# Side-chain swaps in an antibody Fv against a DUF4019 protein

The target is a bacterial DUF4019 domain-containing protein: MKPKSIRWRAAPIIVFAALATVTATACPAPNSPRGVVDRFIAAHYMAIDLKAAEPLCTGLALDKLHEEMRLTEGQHIDETTRKPIVHYKLTAKRESPDHIEYLFRATIDVPDGGSFEKNWMITARKQADTWKISNFSEYD

The starting Fv, numbered sequentially along each chain: VH: QVQLVQSGAEVKKPGASVKVSCKAFGYIFTYDAIHWVRQAPGQGLEWVGWIGPYGPGTNYAQKFQGRVTMTRDTSISTAYMELSRLRSDDTAVYYCARADLRRVDSIIWGQGTMVTVSS VL: DIQMTQSPSSVSASVGDRVTIACRASESEGGYLNWYQQRPGKAPQLLIYAAFKLKSGVPSRFSGSGSGTDFTLTINSLQPEDFATYYCQQNDYPPWTFGGGTKLEIK

Backbone model:
């Protein structure tokens, strides 16, 4: 997946991706740990809106996001930018009182780059009754 | 395949400095971090620090602050750890380890460099 | 910093035995927990990542489990090549912190 390269066509098409979420499952509460994970995926992987993802992150996730911002400095990404179509499924969830790790299988369709799959590990951490993404990684 | 090859063994006197190199073969990705871990004879593993693409670029364990410097030269795919004001309890094998921090399964280790500090 | 407490510090066992090694984190961590095998004079080698995922090429007699603060490495049907020292390590945030190690010796 190439986060830096593709001019997005008419951005309102992203609204139709929201219609797909209506047919999939009931949305988790937005401040729940799964809700924060879904919002992070939407901002980071789907919308490629690093500023929107930033307040969702803490720890190493925040450091990774800041480096992505530095590497994409000078790129203009908005609703008119062509963006990947992402589908993801939970494959494992492992809980402790203040950390939850979510493992996903993701299918990523790039408009002129084909389709490929990735495995994600996304960890949420509870801080003072607030859930944030503390780390995110890939694996084979 | 990425492989890490470290410089050879060193014998130093107290008060000297040592600089250990760690050369990557294969290719170093943009998101690579290079960690340094040491192991005194008969002892466990102790993290010294890292140099990576994130944040300020380096992070050192508190006990090494002020004595260690980690650098890298991307043009020759080589990382360095320099430890100054050596003491006999700095005698250890020093390992470099590479991790692509975008991945959870990417750690690989160099073969280690023995540093002996003796009076 | 998250401190890792590993037990036992050593264990004597025979070929064919089942061995379990425990690792406890001083505070909950996000599942970024590795297990390494280290043979004398060699660098550590990754066995298990993400607490329970087997590194490619590692024999299936190795397994990892646990979450939060309590983690285990299990070796089923111990083989001669398994006599080594084993370390757990958290790698979510710097500093990396290691357990004290468990030396597995032939009985």
């Amino acid at each position: 997946m190439k986060p830096k390269s593709i001019r997005w066509r008419a951005a309102p098409i992203i609204v139709f991706a929201a219609l797909a979420t209506v047919t999939a499952t009931a949305c988790p509460a937005p401040n729940s740990p799964r809700g924060v994970v879904d919002r992070f995926i939407a901002a980071h992987y789907m919308a490629i809106d690093l500023k929107a993802a930033e307040p969702l992150c803490t720890g190493l996730a925040l450091d990774k996001l800041h480096e992505e911002m530095r590497l994409t400095e000078g790129q203009h990404i908005d609703e008119t930018t062509r963006k990947p179509i992402v589908h993801y499924k939970l494959t494992a969830k492992r809980e402790s009182p203040d950390h939850i790790e979510y493992l996903f299988r993701a299918t990523i369709d790039v408009p002129d780059g084909g389709s490929f799959e990735k495995n994600w590990m996304i960890t949420a951490r509870k801080q003072a009754d607030t859930w944030k993404i503390s780390n995110f990684s890939e694996y084979d | 395949q990425v492989q890490l090859v470290q410089s050879g063994a060193e014998v130093k006197k107290p008060g000297a400095s040592v600089k250990v190199s760690c050369k990557a073969f294969g290719y170093i990705f943009t998101y690579d971090a290079i960690h340094w871990v040491r192991q005194a004879p008969g002892q466990g593993l102790e993290w010294v620090g890292w140099i990576g693409p994130y944040g300020p670029g380096t992070n050192y364990a508190q006990k090494f602050q002020g004595r260690v410097t980690m650098t890298r030269d991307t043009s020759i795919s080589t990382a360095y750890m320099e430890l100054s004001r050596l003491r006999s309890d700095d005698t250890a094998v020093y390992y470099c380890a590479r991790a692509d921090l975008r991945r959870v399964d990417s750690i690989i280790w160099g073969q280690g460099t023995m540093v002996t500090v003796s009076s | 910093d998250i401190q890792m407490t590993q037990s036992p510090s050593s264990v004597s066992a025979s070929v064919g035995d089942r061995v379990t090694i425990a690792c406890r984190a001083s505070e909950s961590e996000g599942g970024y927990l590795n297990w390494y095998q280290q043979r004398p004079g060699k660098a550590p080698q990754l066995l298990i990542y993400a607490a329970f995922k087997l590194k490619s090429g590692v024999p299936s007699r190795f397994s990892g489990s646990g979450s939060g603060t309590d983690f285990t490495l299990t070796i089923n049907s111990l083989q001669p090549e398994d006599f080594a020292t084993y370390y757990c390590q958290q790698n979510d945030y710097p500093p990396w912190t290691f357990g004290g190690g468990t030396k597995l010796e032939i009985k």

All structures and binding effects here are computed, and only experiments could confirm them.

## Heavy I28T and light E29I

Does predicted binding drop after heavy I28T and light E29I? No, it rises sharply, and this variant becomes the current lead.

Heavy position 28 has no steady target contact either way. Light E29 grazes target H99, and I29 also brushes target E101. The pose shifts: heavy Y31, W50 and P53 gain packing on target E68, E67 and L71 respectively, while heavy Y54 leaves target E67 and heavy R103 and D105 leave target Y139. This rearrangement may explain the gain, but neither swap can be credited alone.

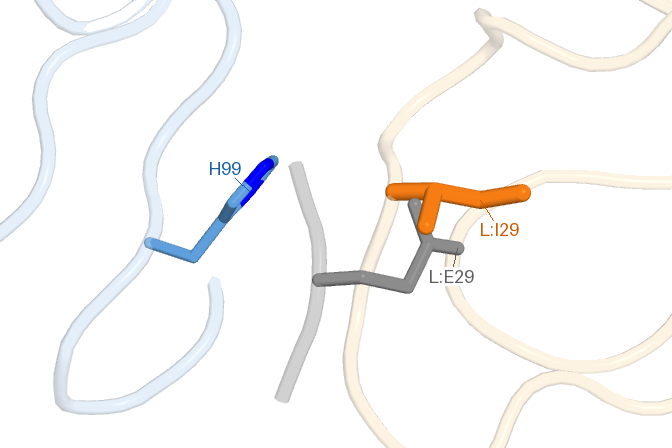
Light E29I near target H99, with the old side chain gray, the new one orange and the target blue. Only one of the repeated predictions is pictured each time, with dashes for its possible hydrogen bonds; only those that persist from model to model count as bonds in the text.

## Light D92Q

Is light D92Q likely to harm binding? Yes, severe harm is predicted, so the current lead stands.

In CDR-L3, D92 hydrogen-bonds to target H99 and N135 and forms a salt bridge with target R125. With Q92, the Fv cannot be placed reliably. Glutamine is longer and neutral, so it may fit this polar cluster poorly.

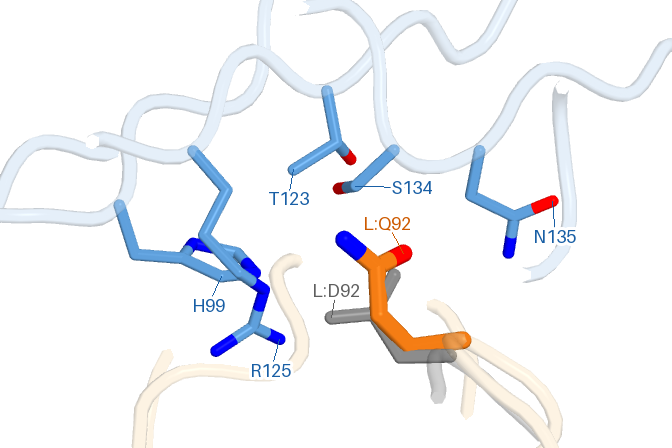
Light D92Q laid onto the earlier design's pose, with target H99, R125 and N135.

## Heavy R103I

Does heavy R103I compromise recognition of the target? Yes, predicted recognition suffers badly, and the swap is dropped.

Although close to the like charge of target K118, this CDR-H3 arginine forms salt bridges with target E138 and D140. Isoleucine cannot pair with acids, which plausibly explains why no dependable binding mode emerges.

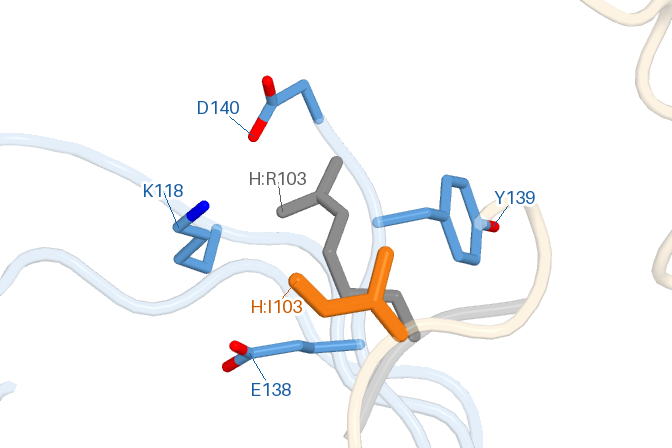
Heavy R103I with target K118, E138, Y139 and D140.

## Heavy T30F and light Y32N

Is the variant with heavy T30F and light Y32N a better binder than the current lead? No, it is predicted to be far poorer and is set aside.

Heavy F30 rests against target L71, which T30 only skims. In CDR-L1, light N32 hydrogen-bonds to target T123 and N135, but gives up the tyrosine's hydrogen bonds and its packing on target E101, M121, N135 and S137. Losing the ring is a likely cause, though the swaps are not tested separately.

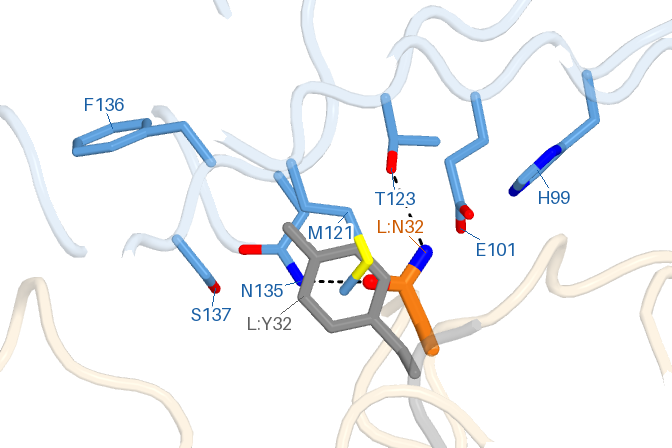
Light Y32N with target E101, M121, T123, N135 and S137.

## Light Y32F

Does binding go down with light Y32F? No, it is computed to go up, and F32 joins the current lead.

Phenylalanine keeps the packing on target E101, M121, N135 and S137 without the hydrogen bonds to M121 and S137. This suggests that the ring matters more than the hydroxyl. Elsewhere, heavy R102 gains a salt bridge with target E68, while heavy Y31 loses its packing there and heavy R103 loses its bridge to target E138.

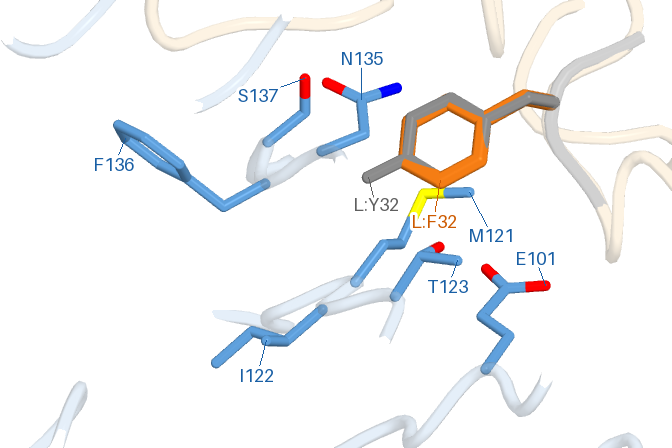
Light Y32F with target E101, M121, N135 and S137.

## Light G30H

Is light G30H expected to be harmful to binding? Yes, very harmful in the model, so G30 stays.

This CDR-L1 glycine lies just within reach of target R94, H99 and E101. Histidine presses against target H99 and T123, and the pose moves. Heavy Y54 trades target L71 for K64 and E67, while heavy W50 and P53 lose target E67 and L71 respectively. The added bulk may push the Fv out of place.

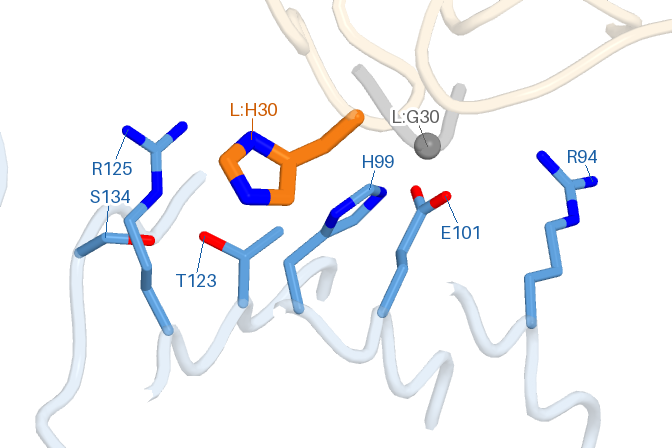
Light G30H with target R94, H99, E101 and T123.

## Heavy R103S and light K53L

Do heavy R103S and light K53L compromise recognition? Yes, modelled recognition is greatly weakened, and neither swap is kept.

In the current lead, heavy R103 pairs with target D140, and light K53 in CDR-L2 lies against target Y139. The variant removes both positive charges and yields no trustworthy pose. Given heavy R103I, losing the arginine could be enough, leaving the effect of light K53L unknown.

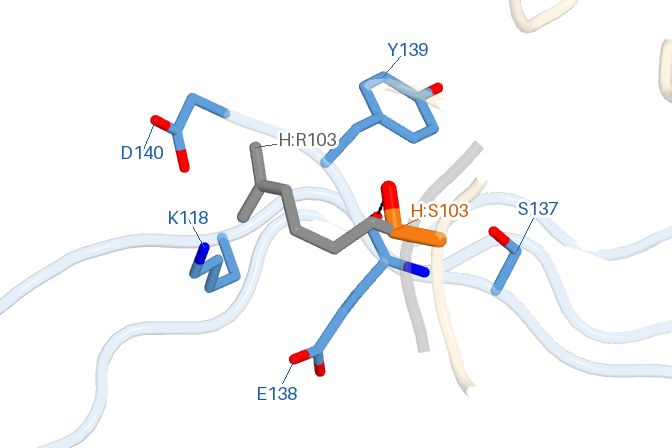
Heavy R103S with target K118, E138, Y139 and D140.

## Light D92T

Does the light D92T variant bind better than the current lead? No, its predicted binding is much poorer, and D92 remains.

Threonine can hydrogen-bond, but it is neutral and branched, and the variant's placement is uncertain. Together with light D92Q, this suggests that target H99, R125 and N135 favor aspartate's shape or charge over polarity alone.

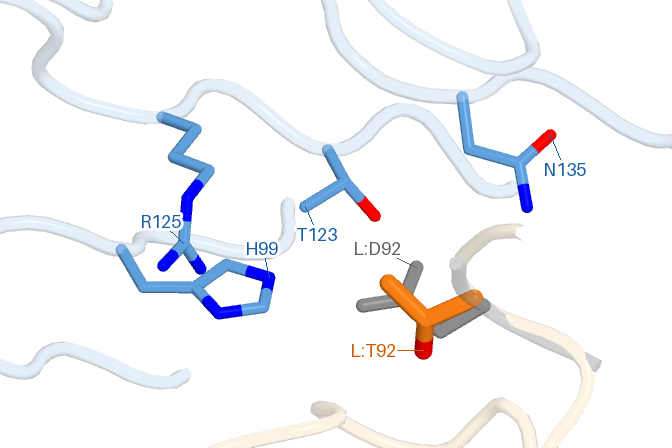
Light D92T with target H99, T123, R125 and N135.

## Heavy W50R and heavy G55Y

Does binding fall after heavy W50R and G55Y? Yes, it is predicted to fall steeply, so both CDR-H2 swaps are discarded.

Heavy W50 lies against target D63 and E67. Arginine might seem suited to these acids, yet it makes no lasting target contact. Nor does heavy Y55, whereas G55 grazes target R70. Lost tryptophan packing or lost glycine flexibility could be responsible.

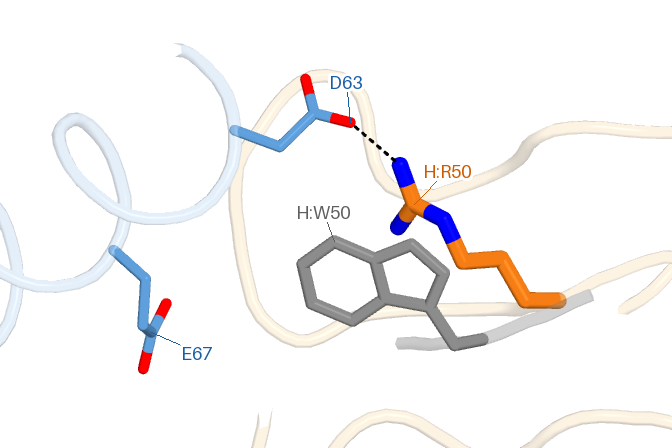
Heavy W50R with target D63 and E67.

## Heavy W50Y and light N91H

Are heavy W50Y and light N91H likely to hurt binding? Yes, the pair is predicted to be harmful, and the current lead is unchanged.

The smaller ring of heavy Y50 only brushes target D63, where W50 covers D63 and E67. In CDR-L3, light H91 loses the backbone hydrogen bond from N91 to target N135 and merely skims target L60 and N135. Either loss could contribute.

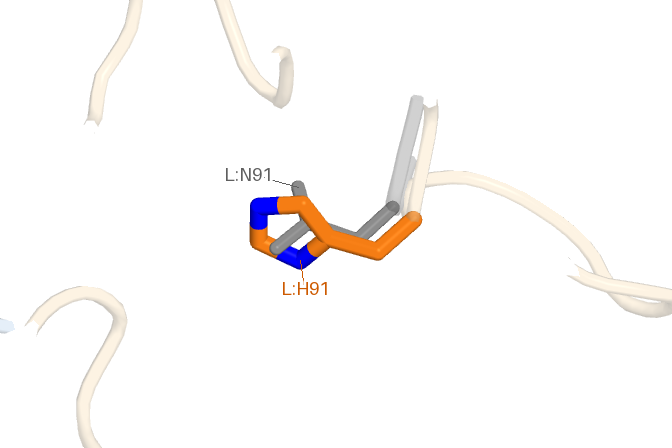
Light N91H, with no target residue close enough to be drawn.

## Heavy P53L and heavy L101V

Do heavy P53L and L101V impair recognition? Yes, computed recognition declines, and the pair is left behind.

In CDR-H2, L53 keeps the proline's contact with target E67 but loses target L71. In CDR-H3, the shorter V101 retains packing and a backbone hydrogen bond to target K64 but no longer packs against target E67. Among other changes, heavy W50 also loses that glutamate. Thinner coverage of this target helix may explain the decline.

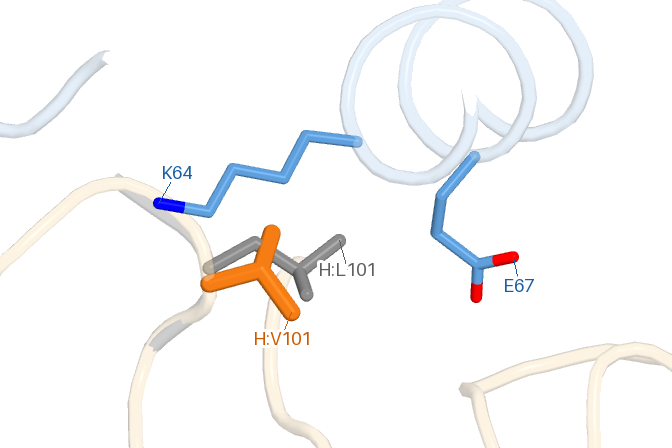
Heavy L101V with target K64 and E67.

## Light P94L

Is the light P94L variant a better binder than the current lead? Yes, it is predicted to be better, and it becomes the current lead.

At this CDR-L3 position, proline and leucine both sit against target L60. Leucine may fit that hydrophobic surface more comfortably, but the contacts do not explain the gain. Indeed, heavy W50 loses target E67, and light D92 loses its salt bridge with target R125 and its backbone bond to target N135, so those interactions appear dispensable.

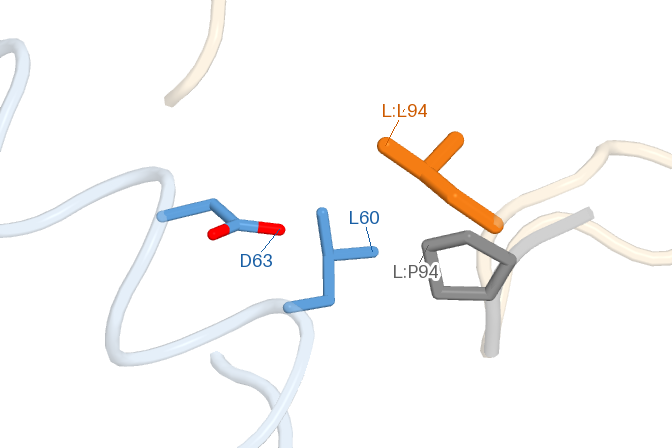
Light P94L with target L60 and D63.

## Heavy P53L and light F32Y

Does binding weaken with heavy P53L and light F32Y? No, predicted binding stays about level, and the current lead is retained.

Heavy L53 loses the proline's packing on target E67 and L71. Light Y32 keeps the ring contacts and adds hydrogen bonds to the backbone of target M121 and S137. The effects may offset each other, or both may be small in this setting.

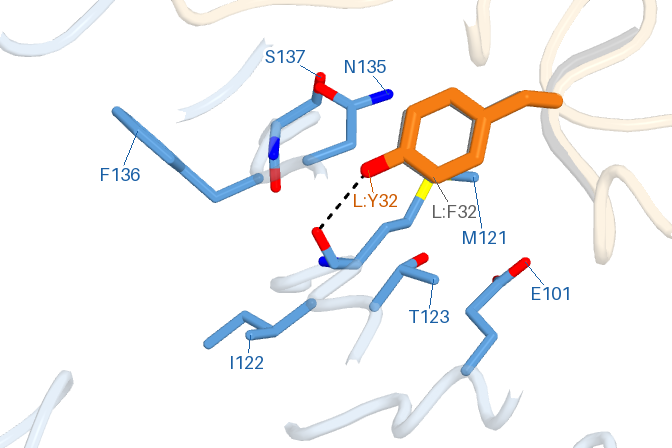
Light F32Y with target E101, M121, N135 and S137.

## Light N91P

Is light N91P likely to damage binding? Yes, a large loss is predicted, so N91 is kept.

The backbone of N91 hydrogen-bonds to target N135, whereas P91 makes only glancing contact with target L60 and N135. Proline lacks a backbone NH and may distort CDR-L3. The variant containing light H91 also loses this bond, so loop geometry may matter.

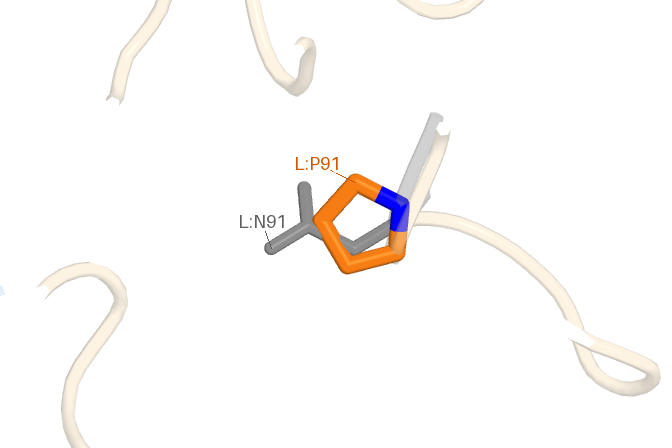
Light N91P, with no target residue near enough to be shown.

## Heavy Y54W

Does heavy Y54W compromise recognition? No, modelled recognition is essentially unaffected, and Y54 stays.

Either ring at this CDR-H2 position rests on target L71, so the larger one seems to add little. Heavy R102 loses its salt bridge with target E68 without an evident net cost.

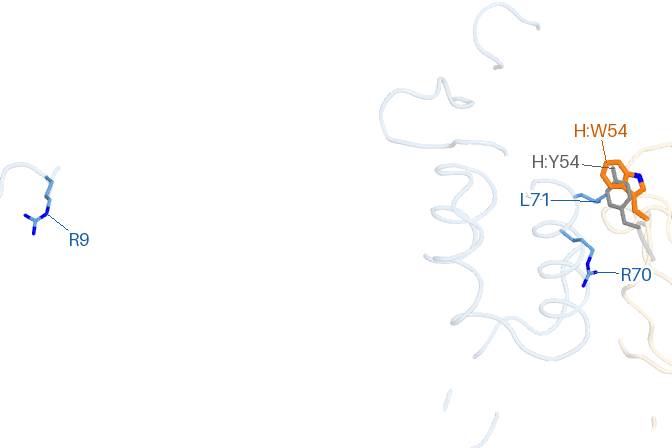
Heavy Y54W with target R9, R70 and L71.

## What this target wants from a binder

The best design overall carries heavy I28T with light E29I, Y32F and P94L: VH: QVQLVQSGAEVKKPGASVKVSCKAFGYTFTYDAIHWVRQAPGQGLEWVGWIGPYGPGTNYAQKFQGRVTMTRDTSISTAYMELSRLRSDDTAVYYCARADLRRVDSIIWGQGTMVTVSS VL: DIQMTQSPSSVSASVGDRVTIACRASESIGGFLNWYQQRPGKAPQLLIYAAFKLKSGVPSRFSGSGSGTDFTLTINSLQPEDFATYYCQQNDYLPWTFGGGTKLEIK

It is predicted to bind far better than the start, with a confidently modelled interface.

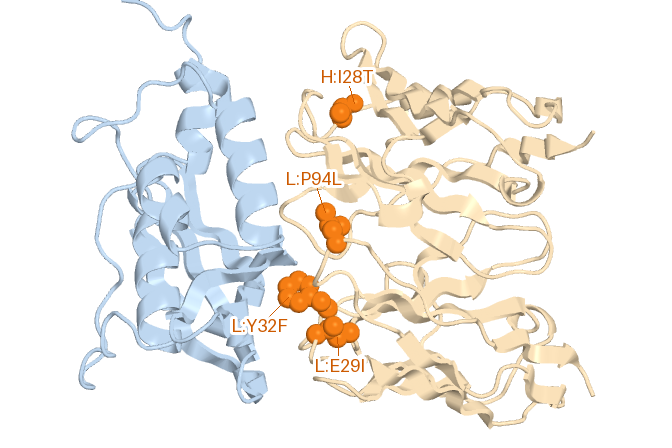
The final complex, with the target pale blue, the binder pale orange and side chains that differ from the start as orange spheres.

On the light chain, the predictions favor an aromatic ring at 32, with no need for a hydroxyl, against the target strands bearing E101, M121, N135 and S137. They also favor glycine at 30, asparagine at 91 and aspartate at 92 around target H99 and N135, and leucine at 94 on target L60.

On the heavy chain, they favor arginine at 103 beside target D140, flanked by heavy R102 and V104, whose backbones pair with that of target E138. Heavy Y31, W50, P53, L101 and either Y or W at 54 supply broad packing along the target helix from D63 to L71, although much of that evidence comes from paired swaps.

The predictions argue against replacing heavy R103 or light D92 with neutral residues, adding bulk at light 30, or placing proline at light 91. More tentatively, they disfavor removing the ring at light 32 or the tryptophan at heavy 50.